# Shaping a minibinder for Erwinia DNA polymerase V

The target is DNA polymerase V from Erwinia, possibly a single domain of it.

Target sequence: MARTYEIKSAFLNSIKRDATKGQVVNTSDFVKELEKVNHHFTRREANEWIDYYQPSWREYAEEGYELKRFFLMNMGYTR

Starting binder sequence: MLETLARRVIAIGENAKDRDPDEVYAQQMTILIEMAQLAKAAGLDDETRTALETAFEAQDRQLDYIRRRRAS

In silico complex, binder last:
Amino acid sequence: MARTYEIKSAFLNSIKRDATKGQVVNTSDFVKELEKVNHHFTRREANEWIDYYQPSWREYAEEGYELKRFFLMNMGYTR
Amino acid sequence: MLETLARRVIAIGENAKDRDPDEVYAQQMTILIEMAQLAKAAGLDDETRTALETAFEAQDRQLDYIRRRRAS
Repeated sequence: MARTYEIKSAFLNSIKRDATKGQVVNTSDFVKELEKVNHHFTRREANEWIDYYQPSWREYAEEGYELKRFFLMNMGYTR
Repeated sequence: MLETLARRVIAIGENAKDRDPDEVYAQQMTILIEMAQLAKAAGLDDETRTALETAFEAQDRQLDYIRRRRAS
């Protein structure tokens, strides 16, 4: 049974600080956090979830097959 | 403390008229990131979970607004 709360929490827990981009998420970290709460997303599914549910996060790198890095836009309002 | 942050997320969405919807969402997201960090440090109890769920629901309303706007 999918739990929306758990998926959102996994996303938040996967966020890391980056010296250049501010707040970043990579696909592999998000998949790992989802697995901790018993959600088994493929890389593609994880990337699609971010694209649909996290509209202010922008892809800025792809480091391998469906291994992407996203950063939170508009960080000037959050500092 | 988390209840106060949840109310901020709600207020940001309710006062979003005439603002860029993506900026509003990003502002809400920044608060959610702080809430998640505080919840991790303090431990997840019923009050912490309730505050996070409340903030998630407020941001879901903002997401629905963005989607409707983009679908038009």

Every structure and every effect on binding described here is inferred by computation, not observed in an experiment.

## The Leu12 patch and the Asn74 edge of the target

What happens when binder leucine 32 goes to phenylalanine and phenylalanine 56 to tyrosine? The modelled interface deteriorates sharply, so the starting design remains the parent, the best design so far, on which each round builds. Both original residues touch target Leu12, and binder Phe56 also meets target Tyr5 and Lys8. The variant cannot be placed reliably, suggesting that this patch has little room for added bulk or a hydroxyl.

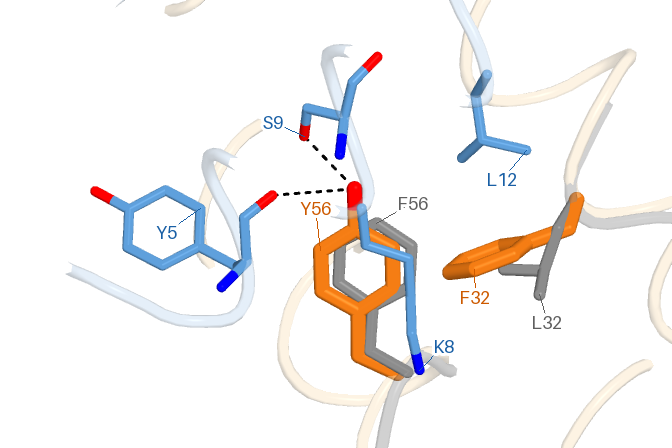
Leucine 32 to phenylalanine and phenylalanine 56 to tyrosine, with old side chains gray, new ones orange, and target Tyr5, Lys8 and Leu12 blue. Throughout, dashed lines are the polar contacts of just the one model drawn; a bond that most other predictions lack is treated as absent in the text.

How does the binder fare with alanine 26 to leucine and lysine 40 to phenylalanine? The pair is predicted to impair binding severely. In the parent, Ala26 sits against target Asn74 and Lys40 only grazes target Asn13. Leucine may overfill alanine's space, but without a dependable model of the variant, neither swap can be singled out.

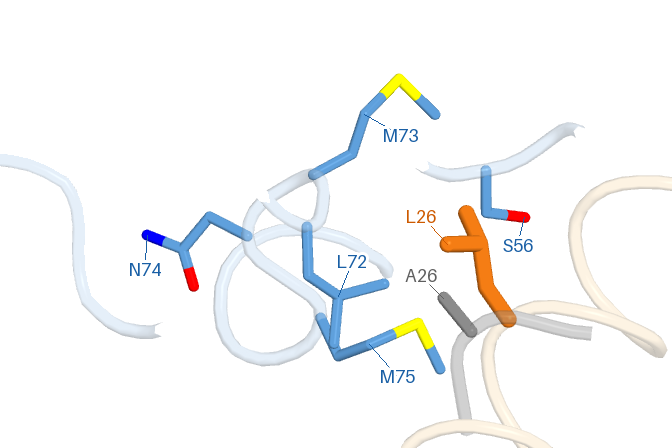
Alanine 26 to leucine, near target Ser56, Leu72 and Asn74.

## Around target Ser56 and across the hydrophobic face

What follows from aspartate 22 to glutamate with leucine 63 to asparagine? Predicted binding is essentially unchanged, and the parent stays. Binder position 22 trades a backbone hydrogen bond with target Ser56 for a salt bridge to target Arg58. Binder Asn63 keeps leucine's contact with target Pro55 and hydrogen bonds to the backbone of target Tyr53, while binder Tyr25 loses its own bond to that backbone. The gains and losses may cancel.

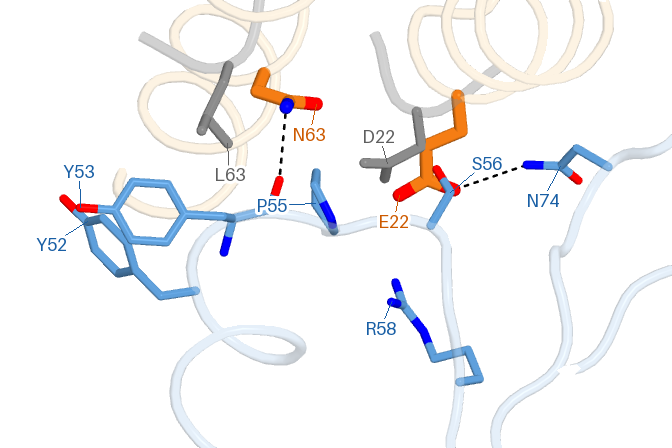
Aspartate 22 to glutamate and leucine 63 to asparagine, with target Tyr53, Pro55, Ser56 and Arg58.

What does isoleucine 33 to leucine do? It is predicted to impair binding. Leucine still meets target Ile15 and Gln23 and adds target Leu12, but binder Met29 comes away from target Phe11 and Trp57. Moving the branch point of a side chain seems enough to disturb its neighbour one helical turn away.

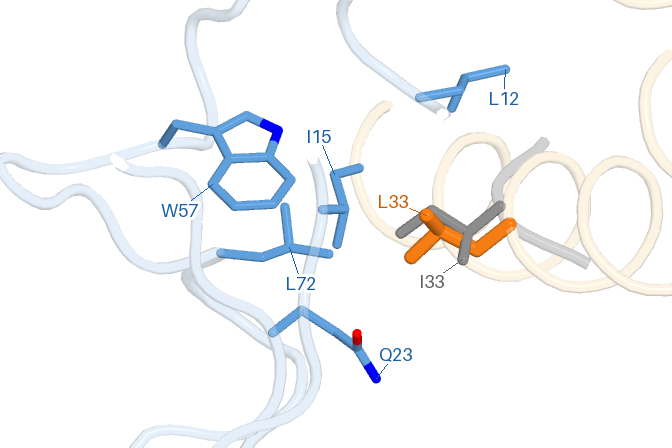
Isoleucine 33 to leucine, among target Leu12, Ile15, Gln23 and Trp57.

What about glutamate 23 to lysine together with leucine 32 to lysine? The modelled interface deteriorates greatly, leaving no trustworthy pose. The parent's Glu23 lies against target Asn74 and Tyr77, and its Leu32 against target Leu12. Burying a charge against that leucine is probably costly, though the charge reversal at 23 may contribute.

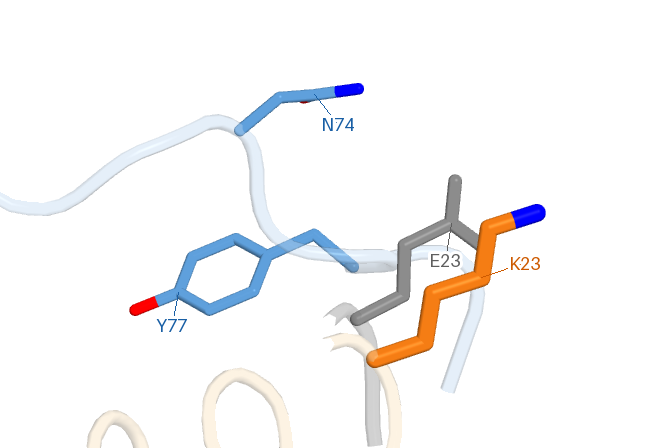
Glutamate 23 to lysine, beside target Asn74 and Tyr77.

How does aspartate 22 to glutamate do when paired with lysine 40 to arginine? This round is predicted to improve binding, and both swaps enter the parent. The longer Glu22 reaches target Arg58 for a salt bridge while keeping the backbone bond to target Ser56, and binder Ala26 gains one to the same serine. Arg40, like the lysine, only brushes target Asn13. The contacts point toward Glu22, but its effect is not isolated.

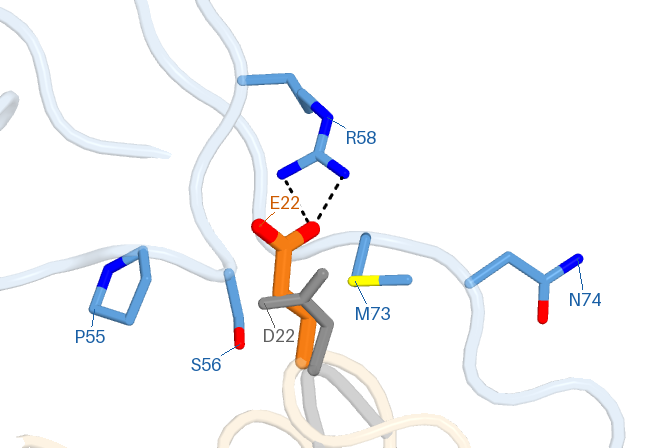
Aspartate 22 to glutamate, with target Ser56, Arg58 and Met73.

What if glutamate 22 returns to aspartate while glutamine 27 goes to glutamate? The modelled interface deteriorates. The salt bridge to target Arg58 disappears, as does binder Ala26's bond to target Ser56. Where Gln27 rests on target Tyr77 and Arg79, Glu27 finds no lasting partner, so either swap could be responsible.

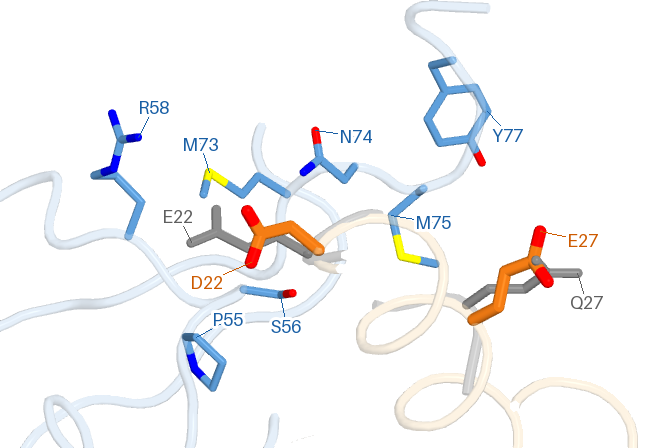
Glutamate 22 to aspartate and glutamine 27 to glutamate, with target Ser56, Arg58 and Tyr77.

## The target helix carrying Tyr5 and Leu12

What comes of leucine 32 to glutamine and phenylalanine 56 to histidine? Together they are predicted to impair binding heavily, and the binder has no well-defined placement. Both swaps put polar groups where hydrophobic side chains cover target Leu12, a surface that presumably cannot repay the cost of stripping away their water.

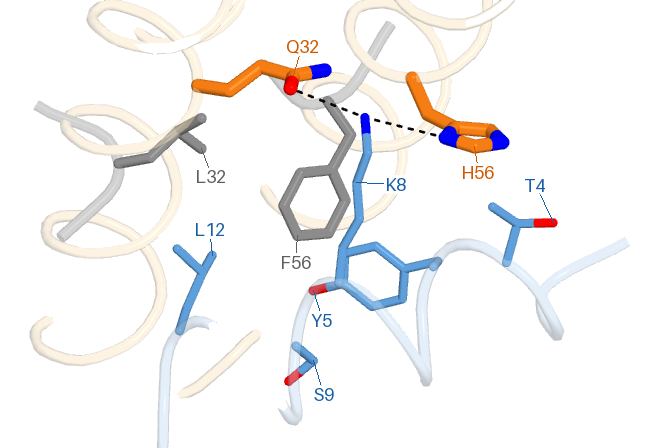
Leucine 32 to glutamine and phenylalanine 56 to histidine, facing target Tyr5, Lys8 and Leu12.

And leucine 52 to methionine alone? The modelled interface improves, and Met52 is carried forward. Both side chains lie against target Tyr5, so the contacts do not explain the gain. Flexible, unbranched methionine may simply fit the aromatic ring more closely.

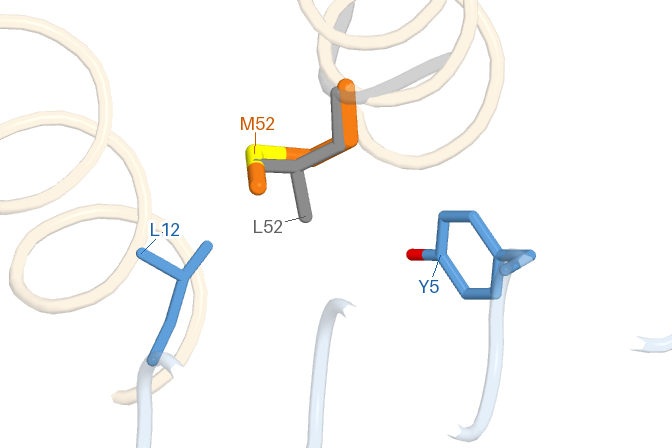
Leucine 52 to methionine, next to target Tyr5 and Leu12.

What is the effect of glutamine 37 to alanine, arginine 49 to glutamine and arginine 70 to tyrosine? The trio is predicted to impair binding greatly. Binder position 37 has no steady partner either way, Gln49 still meets target Tyr5, and Tyr70 gives up a faint contact with target Pro55. Binder Ala26 also loses its bond to target Ser56. These modest shifts hardly explain so large a drop, though removing two positive charges might matter.

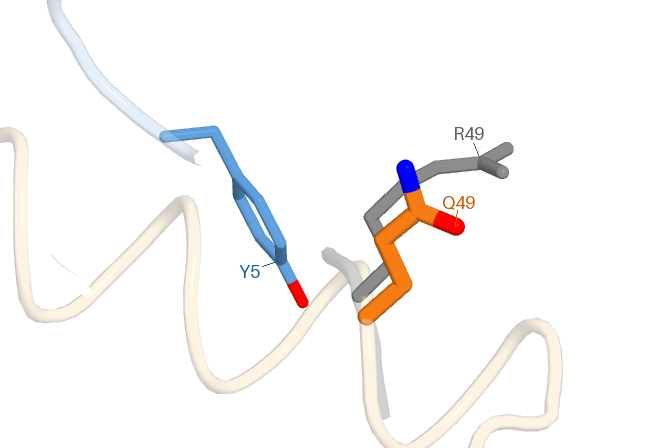
Arginine 49 to glutamine, beside target Tyr5.

## The target stretch from Tyr53 to Arg58

How do glutamate 22 to aspartate, tyrosine 25 to alanine and methionine 52 to phenylalanine combine? They are predicted to impair binding. Alanine cannot make Tyr25's hydrogen bonds to target Gln54 and the backbone of target Tyr53. Asp22 keeps the bridge to target Arg58 but loses the bond to target Ser56. Phe52 extends onto target Leu12 as binder Ala36 leaves it. Any of these changes could account for the loss.

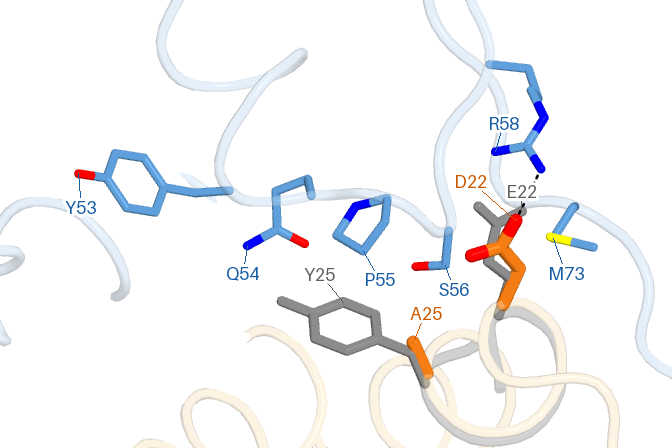
Glutamate 22 to aspartate and tyrosine 25 to alanine, with target Tyr53, Gln54, Ser56 and Arg58.

What does leucine 63 to asparagine do by itself? The modelled interface deteriorates drastically, and no reliable pose emerges. Losing leucine's hydrophobic cover over target Tyr53 and Pro55 may be the cause. Yet an earlier round tolerates the same swap, so its cost appears to depend on the surrounding sequence.

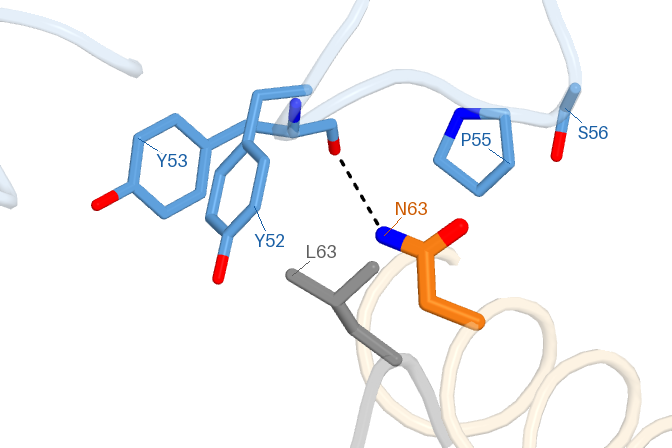
Leucine 63 to asparagine, near target Tyr52, Tyr53 and Pro55.

What if leucine 63 to asparagine comes with tyrosine 25 to serine and glutamine 59 to histidine? This combination is predicted to improve binding and becomes the parent. Asn63 hydrogen bonds to the backbone of target Tyr53, as binder Tyr25 does in the old parent, and stays against target Pro55. Ser25 only skims target Ser56, and His59 lightly meets target Gln54, where glutamine has no steady contact.

Binder Glu22 and Ala26 lose their bonds to target Ser56, and binder Arg70 approaches the like-charged target Arg58, so the contacts alone do not explain the gain. A smaller residue at 25 may let Asn63 settle better, but none of the three swaps can take sole credit.

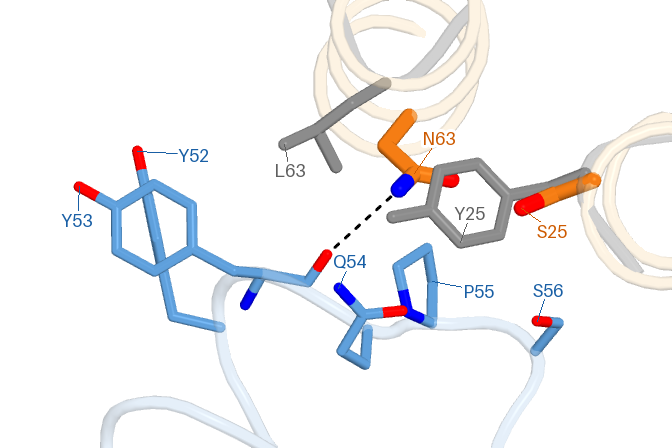
Leucine 63 to asparagine and tyrosine 25 to serine, along target Tyr53, Gln54, Pro55 and Ser56.

## The target surface from Leu72 to Tyr77

What results from glutamate 23 to arginine, glutamine 27 to glutamate and threonine 30 to glutamate? Predicted binding holds about level, and the parent is kept. Binder positions 23 and 30 go from glancing contacts to a hydrogen bond with the backbone of target Met75 and packing against target Leu72, respectively. Glu27 loses glutamine's contact with target Met75. Even with further bonds to target Pro55 and Ser56, there is no net benefit.

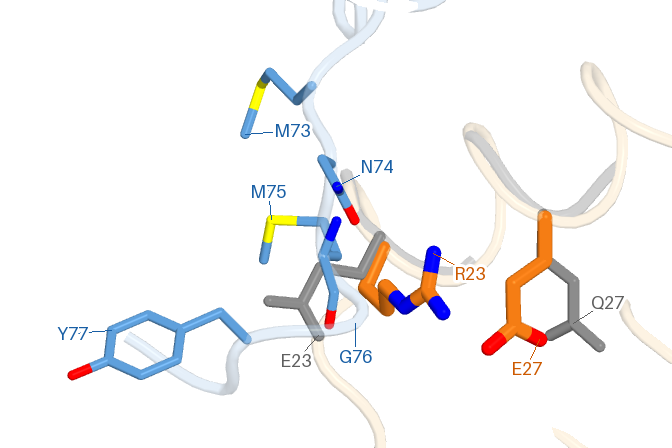
Glutamate 23 to arginine and glutamine 27 to glutamate, by target Asn74, Met75 and Tyr77.

How about glutamine 27 to glutamate with threonine 48 to serine? The modelled interface deteriorates severely, and the binder's position becomes uncertain. The parent's Gln27 lies on target Met75, while its Thr48 has no steady target partner. A charge beside methionine may be unfavorable, but the previous round tolerates Glu27, so the cause is unclear.

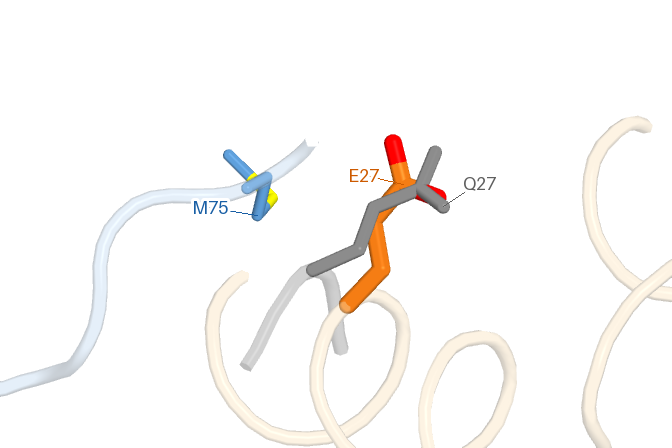
Glutamine 27 to glutamate near target Met75, with the variant laid onto the parent's pose.

What do glutamate 23 to arginine and threonine 30 to glutamate do on their own? The modelled interface is neither better nor worse, and neither swap is kept. Arg23 leans on target Met75, while Glu30 meets target Leu72 and hydrogen bonds to target Gln23. Such contacts may only just replace what these charged side chains get from water.

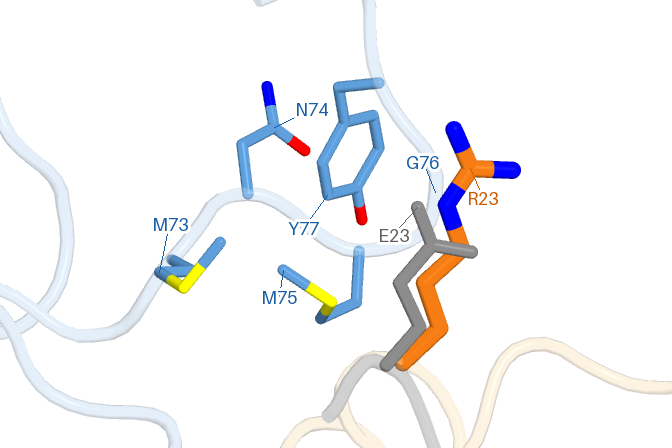
Glutamate 23 to arginine, alongside target Met73, Met75 and Tyr77.

Where does glutamine 27 to glutamate lead when combined with threonine 30 to glutamate? Predicted binding barely moves, so the parent stands. Glu27 loosens the contact with target Met75, Glu30 again engages target Gln23 and Leu72, and binder Ser25 bonds to target Ser56. Both rounds that tolerate Glu27 include Glu30, which hints at compensation without establishing it.

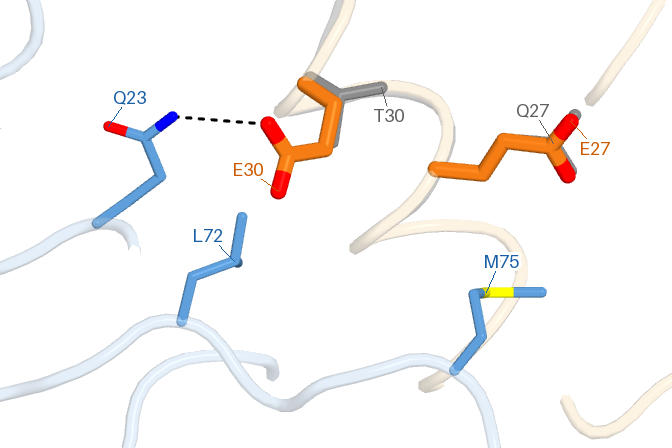
Threonine 30 to glutamate and glutamine 27 to glutamate, with target Gln23, Leu72 and Met75.

## Target Lys8 and Tyr52

What happens with glutamate 57 to asparagine, aspartate 60 to leucine and arginine 67 to histidine? These swaps are predicted to impair binding sharply, and the complex cannot be modelled with confidence. Binder Glu57 has no steady partner, but Asp60 forms a salt bridge with target Lys8, and Arg67 lies against target Tyr52 and bonds to its backbone. Leucine cannot pair with a charge and histidine lacks arginine's reach, making both plausible causes.

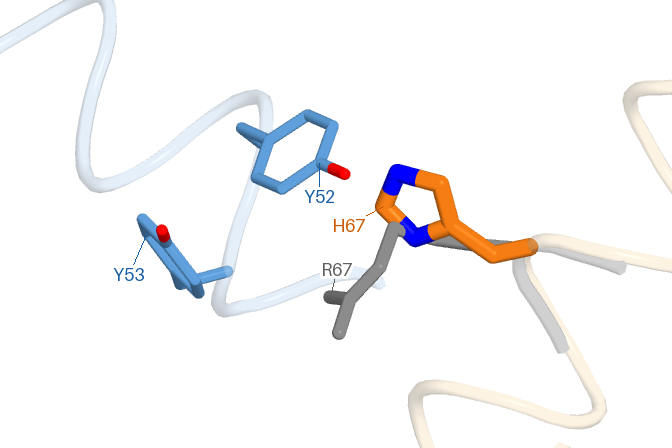
Arginine 67 to histidine near target Tyr52 and Tyr53, with the variant laid onto the parent's pose.

## The whole interface

The best design carries aspartate 22 to glutamate, tyrosine 25 to serine, lysine 40 to arginine, leucine 52 to methionine, glutamine 59 to histidine and leucine 63 to asparagine. It is predicted to bind far better than the start, with a confidently modelled interface.

Its sequence: MLETLARRVIAIGENAKDRDPEEVSAQQMTILIEMAQLARAAGLDDETRTAMETAFEAHDRQNDYIRRRRAS

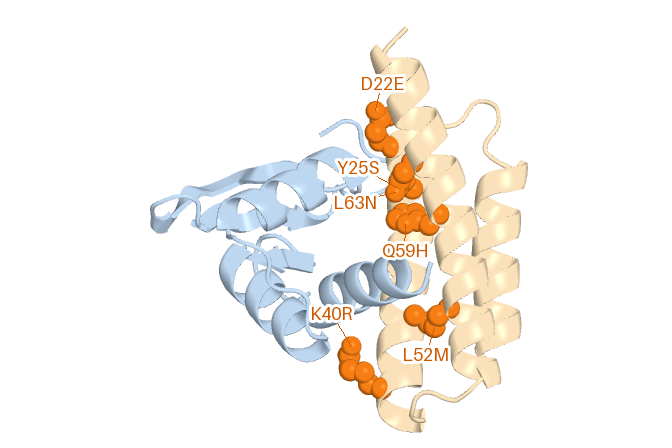
The final complex, with the target pale blue, the binder pale orange and side chains that differ from the start as orange spheres.

The predictions favor a closely fitted hydrophobic centre. Binder Met29, Leu32, Ala36 and Phe56 surround target Leu12, with Met29 also reaching target Phe11, Trp57 and Leu72. Isoleucine is preferred to leucine at binder position 33, as is methionine at 52, against target Tyr5.

Around this centre, they favor retaining polar partners: binder Asp60 for target Lys8, binder Arg67 for target Tyr52, and binder Arg40, which hydrogen bonds to target Asn13 in the final model. Binder Glu22 arrives with Arg40, although it ends up against target Met73 without a steady salt bridge. Asparagine at binder position 63 is favored only in the company of Ser25 and His59.

The predictions disfavor designs with bulkier or more polar residues at binder positions 32 and 56, a large residue at 26, or replacements for Arg49 and Arg70, though all of that evidence comes from combined swaps. Extra contacts from binder positions 23 and 30 bring no predicted gain, and glutamine is a safer choice than glutamate at 27.